# Mutating a minibinder against a Bacteroidota DUF1330 protein

A methionine on one of the target's helices offered a flexible, hydrophobic side chain amid a patch of leucines, alanines, prolines and lysines. The target was a DUF1330 domain-containing protein from Bacteroidota, and the binder was a helical design of 75 residues. Every structure and outcome here was computed, and none was measured.

Target sequence: MNLHNQISPTPDQLKALMALPKDQPVVMLNILKFNGEEGKAAYQRYLQNAMPFVKKSEGKLIWKGKALHTVIGDPDDQPDVFLLVEYPSIAHFLAMVADPGYQEVAKDRTLGLKYGGLIASGKDVAIW

Starting binder: SRKSRKAAKKVLKKLRKLKKKIKKAKKKDADKLQLALYQIAYEAVKDVLVNGEPLYEEIIDMVAELFEMIQKLRQ

Folding the sequences together gives this model.
Amino acid sequence: MNLHNQISPTPDQLKALMALPKDQPVVMLNILKFNGEEGKAAYQRYLQNAMPFVKKSEGKLIWKGKALHTVIGDPDDQPDVFLLVEYPSIAHFLAMVADPGYQEVAKDRTLGLKYGGLIASGKDVAIW
Amino acid sequence: SRKSRKAAKKVLKKLRKLKKKIKKAKKKDADKLQLALYQIAYEAVKDVLVNGEPLYEEIIDMVAELFEMIQKLRQ
């Protein structure tokens, strides 16, 4: 995982994000591994400072959890924390990303993470 | 529609203008250029949501192209 690209996708990933449905809520699944204790502190600072921008974009932190144990899978891949942030649409998410104030505070996200996966998921969408 | 094509042309014009800036830019400009690109991407997606505008593939392709150019500028 590239620590410099915490919210900077590959060109193909950005293209695919823009192509997602526009009139549906999106839940952003954050999969977070901290850069040690100082990284954890930096991410906590980021989250505190970013929450006003999340709220301005009508986002909501709807769930957070600490990874306790890998029951199935490779334990070397275990992250530290999961966050679910819901936005009314991908446009609301992009409004936050495009905000200069958010980009300034997001520097602490980059410092905080060894990796930070970000997966857009559908809310209440038929899975099967 | 005629109005939908006008909005798409405005976004493409902004992307072409940004492309020219990227070609002249230095590594130190990458963050500012990336922010500008995100703002255009937001405008295009917002136009779909708010105004029912189509999001033409040419726009999406050009956003990805400019993003790649900015990433190369950082190297």

Initially, the binder's second helix lay against that methionine, M18, and the target's I90 to P100 stretch. Its third helix covered the target's P9 to A19. Each candidate carried one binder mutation and was compared with the current lead, beginning with the starting design.

## 1. A64->F

A64->F was predicted to be strongly deleterious. In the third helix, A64 had rested against the target's P11 and K15, but with phenylalanine the binder could not be placed with confidence. The ring probably needed more room than this spot offered.

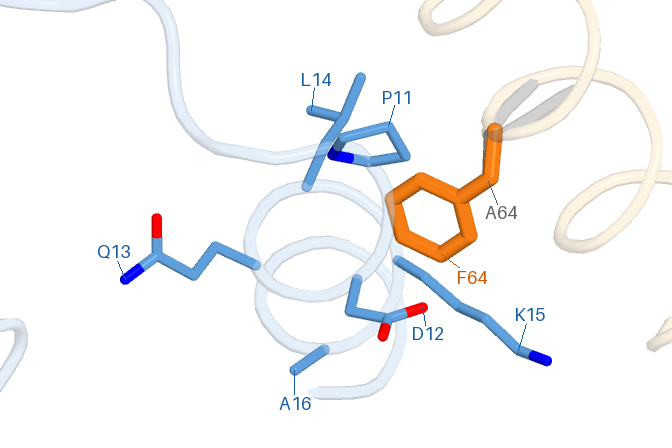
A64->F overlaid on the earlier pose near target P11, L14 and K15, with the old side chain gray, the new one orange and target residues blue. Only one of the repeated predictions is pictured each time, with dashes for its possible hydrogen bonds; the description keeps to bonds found in a majority of the models.

## 2. F67->L

With F67->L, the modelled interface improved. This third-helix phenylalanine had touched the target's P9, T10, P11 and L14, whereas leucine kept just P11 and L14. Elsewhere, binder V45 and V48 gained backbone hydrogen bonds to target K22, and binder Y56 gained one to the M18 backbone, although V48 stopped packing against K22 and binder I60 left target A19.

The smaller hydrophobic side chain may have let the binder settle into a better position. This candidate became the current lead.

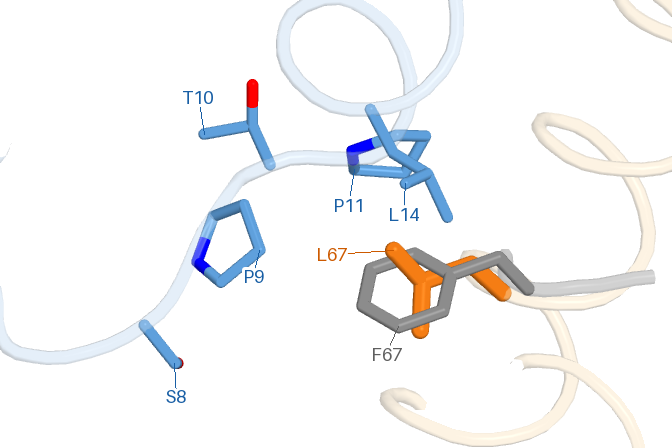
F67->L beside target P9, T10, P11 and L14.

## 3. Y56->D

Y56->D was expected to hurt badly. From the third helix, Y56 had both lain against target M18 and hydrogen-bonded to its backbone. Aspartate, short and charged, did neither. Binder L55 picked up contact with M18, but I60 lost it, and the V45 and V48 hydrogen bonds to K22 disappeared. The tyrosine apparently anchored this whole region.

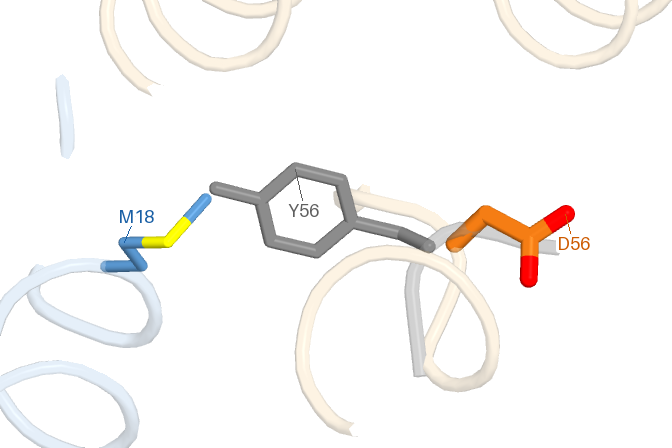
Y56->D next to target M18.

## 4. M62->L

M62->L was predicted to be neutral. Neither side chain at this third-helix position made lasting contact with the target, and the current lead kept its methionine.

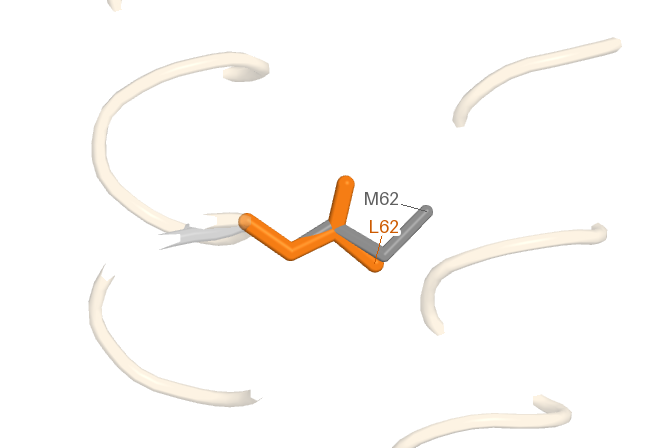
M62->L, with no target residue near enough to show.

## 5. V45->M

V45->M left the modelled interaction about as strong as before. In the second helix, V45 had touched target M18, K22, I90, A91 and L94. Methionine retained M18, I90 and L94 but gave up A91 and K22, including the backbone hydrogen bond. Covering the main hydrophobic residues may have been enough, but with no gain, valine stayed.

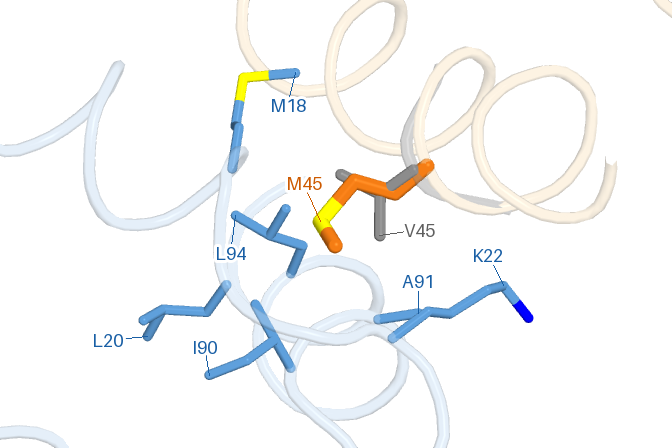
V45->M among target M18, K22, I90, A91 and L94.

## 6. A44->R

The modelled interface deteriorated sharply with A44->R. The second-helix alanine had only grazed target M18 and K22, and arginine found no stable partner. Binder L55 gained contact with M18, but the hydrogen bonds from V45 and V48 to K22 and from Y56 to M18 were lost. The longer side chain probably disturbed its neighbours' fit, and the candidate was dropped.

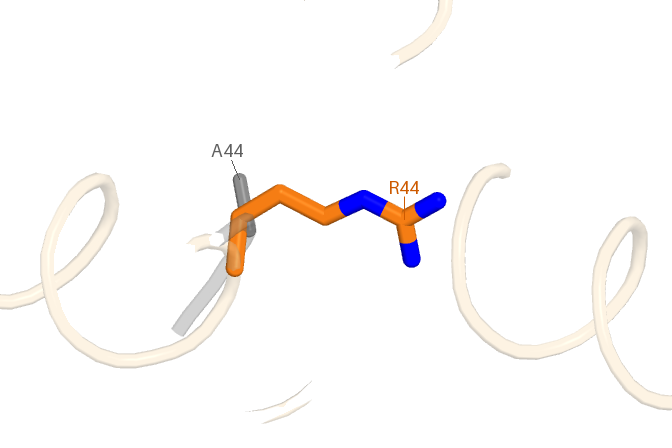
A44->R with the old binder overlaid on the new pose and no target residue in drawing range.

## 7. K46->F

K46->F was predicted to do severe harm. This second-helix lysine had merely brushed target K22, yet phenylalanine left no reliable model of the complex. So light a contact did not explain the result, though a rigid, hydrophobic ring may have suited this edge of the interface poorly.

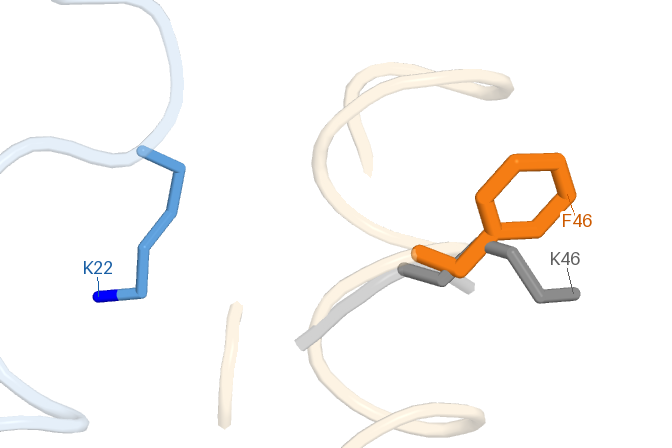
K46->F near target K22.

## 8. L49->E

For L49->E, the modelled interaction got stronger. Located in the loop after the second helix, L49 had been in marginal contact with target K22, and glutamate made no persistent contact at all. The contacts therefore did not account for the gain. Glutamate may have suited the solvent better or felt a longer-range attraction to the lysine. This became the current lead, with L67 retained.

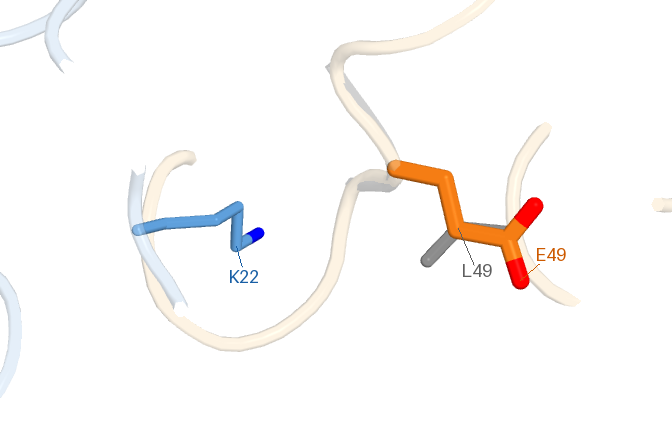
L49->E near target K22.

## 9. D47->E

D47->E was expected neither to help nor to hurt. It lengthened an acidic side chain at the end of the second helix, but neither version engaged the target, so aspartate remained.

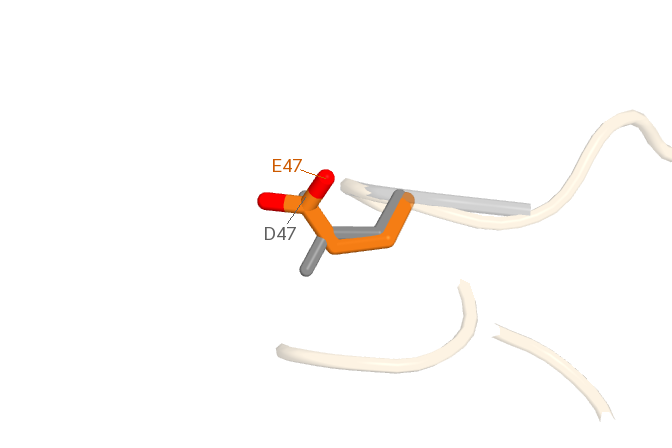
D47->E, with no target residue close enough to draw.

## 10. A64->V

A64->V weakened the modelled interaction. Valine still touched target P11 and K15, as alanine had, but binder Y38 lost its contact with target L14. The branched side chain may have propped the surfaces apart, and it is also less suited to a helix. Together with the phenylalanine result, this suggested keeping position 64 small.

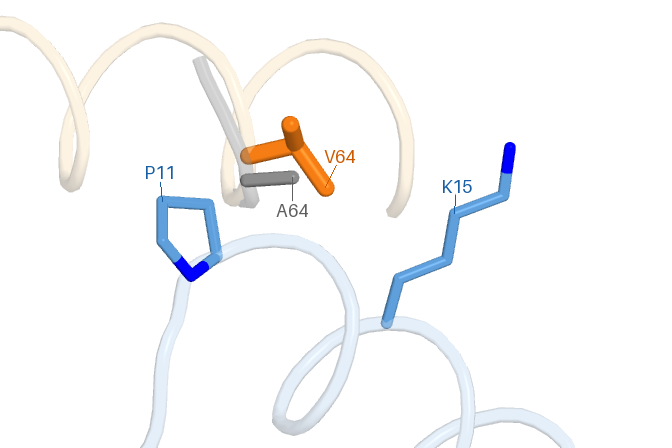
A64->V against target P11 and K15.

## 11. R74->K

The prediction for R74->K was essentially unchanged. The swap preserved a positive charge near the binder's C-terminus, where neither residue held on to the target, and it was not adopted.

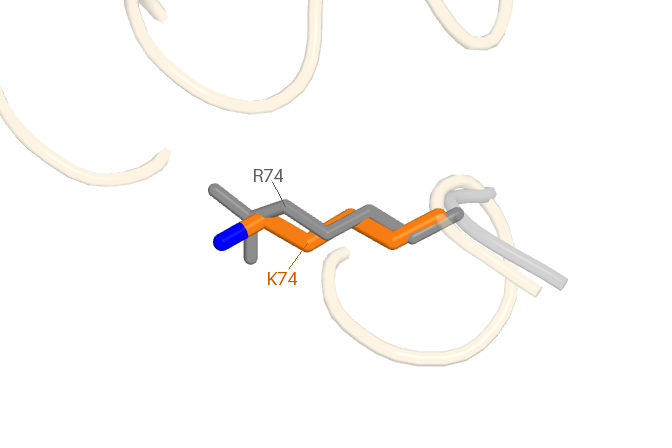
R74->K, with no target residue in drawing range.

## 12. L66->N

L66->N came out neutral in the model. This third-helix position had no regular target contact before or after, which may explain why even a hydrophobic-to-polar change was tolerated. Leucine stayed.

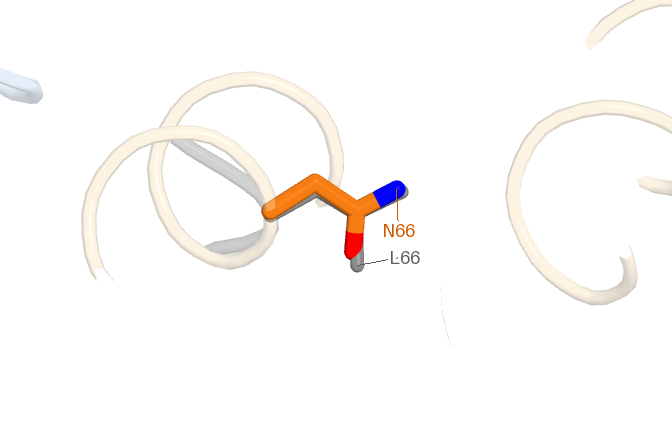
L66->N, with no target residue close enough to appear.

## 13. V11->I

With V11->I, the modelled interface held level. The position belonged to the first helix, and neither valine nor the slightly larger isoleucine engaged the target. The current lead was unchanged.

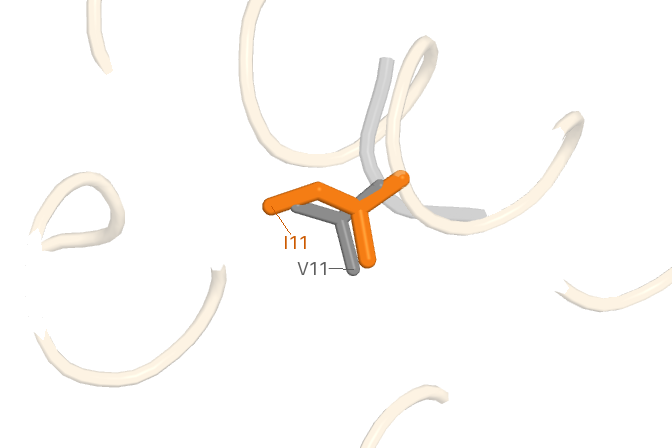
V11->I, shown without target residues because none was close enough.

## 14. A44->M

A44->M was predicted to be deleterious. Methionine packed against target M18, which alanine had scarcely reached, but binder Y56 lost its own packing there. The new contact seemed to come at the expense of a more useful one, and the mutation was set aside.

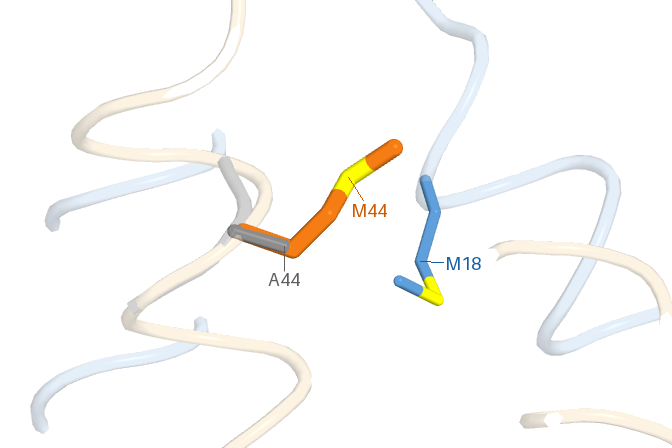
A44->M beside target M18.

## 15. E68->F

E68->F made no real difference to the modelled interaction. Glutamate and phenylalanine both rested on target P11 from the third helix. Aromatic rings often pair well with proline, but no advantage emerged here, so glutamate was kept.

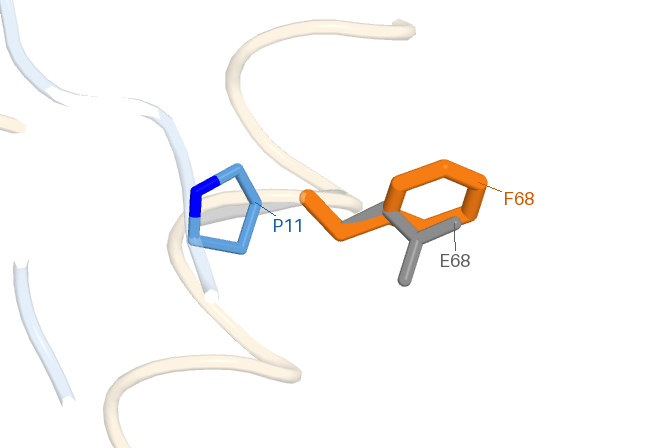
E68->F against target P11.

## 16. A44->W

Under A44->W, the modelled interaction became much weaker. Tryptophan made fuller contact with target M18 than alanine had, while binder Y56 lost both its packing and its hydrogen bond there. Arginine, methionine and tryptophan had each disrupted the Y56 contact with M18 in some way, which pointed to size as the shared problem.

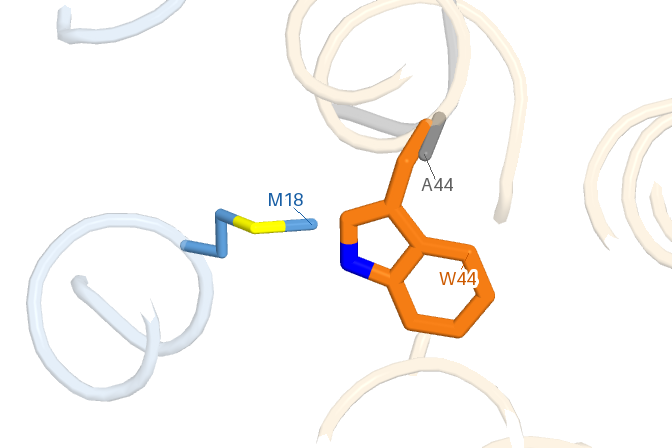
A44->W next to target M18.

## 17. L35->Y

L35->Y was expected to hurt. Leucine, in the second helix, had sat against target A98 and P100. Tyrosine kept P100 and reached D99 and Q103 but left A98, and binder Q39 lost its hydrogen bond to the A98 backbone. The longer ring may have shifted this end of the helix, so leucine was retained.

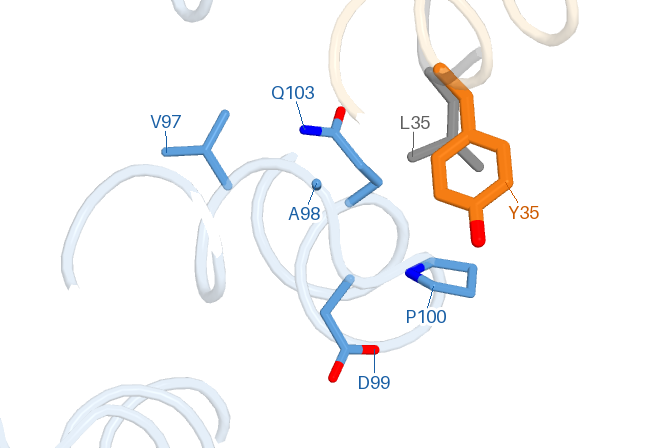
L35->Y near target A98, D99, P100 and Q103.

## 18. D47->N

D47->N had no appreciable predicted effect. Asparagine removed the negative charge and, like aspartate, formed no lasting target contact. As with glutamate, there was nothing to carry forward.

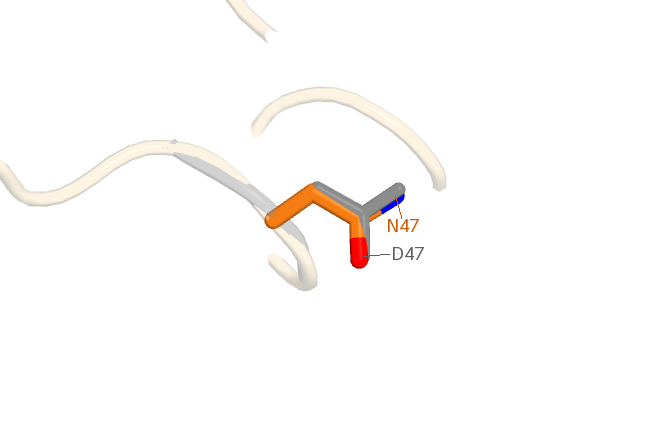
D47->N, with no target residue near enough to draw.

## The resulting design

The best design was candidate 8, carrying F67->L and L49->E. Its interface was modelled with confidence, and it was predicted to bind better than the starting design.

Final binder: SRKSRKAAKKVLKKLRKLKKKIKKAKKKDADKLQLALYQIAYEAVKDVEVNGEPLYEEIIDMVAELLEMIQKLRQ

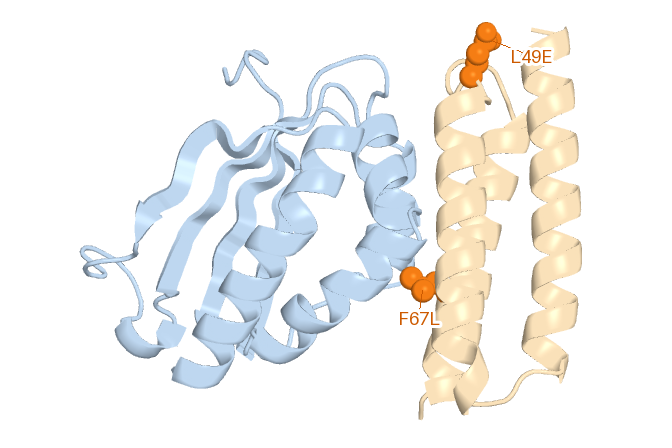
The whole final complex, with the target pale blue, the binder pale orange and side chains that differ from the start as orange spheres.

## What this target wanted from a binder

The predictions favored hydrophobic cover around target M18, supplied by binder A41, V45, Y56, I60 and V63. Y56 combined an aromatic surface with a hydrogen bond to the M18 backbone, and aspartate was a very poor substitute. Position 45 accepted either valine or methionine. Nearby, the backbones of V45 and V48 hydrogen-bonded to target K22.

Against target P11, L14 and K15, the models preferred alanine at binder position 64 and leucine over phenylalanine at 67. Binder D61 formed a salt bridge with K15, and Q71 hydrogen-bonded to the P9 backbone. Across the site, binder Y38 and Y42 covered the target's A91 to A98 stretch, while leucine at 35 fared better than tyrosine and preserved the Q39 hydrogen bond to A98. Of these residues, Y38, Q39, A41, Y42, V48, I60, D61, V63 and Q71 were never mutated, so their roles rested on modelled contacts alone.

At the edge, the predictions favored glutamate over leucine at binder position 49, and the swaps tried at 11, 47, 62, 66, 68 and 74 mattered little. They argued against enlarging A44 or A64, placing phenylalanine at 46, or gaining any new contact at the cost of Y56's hold on M18.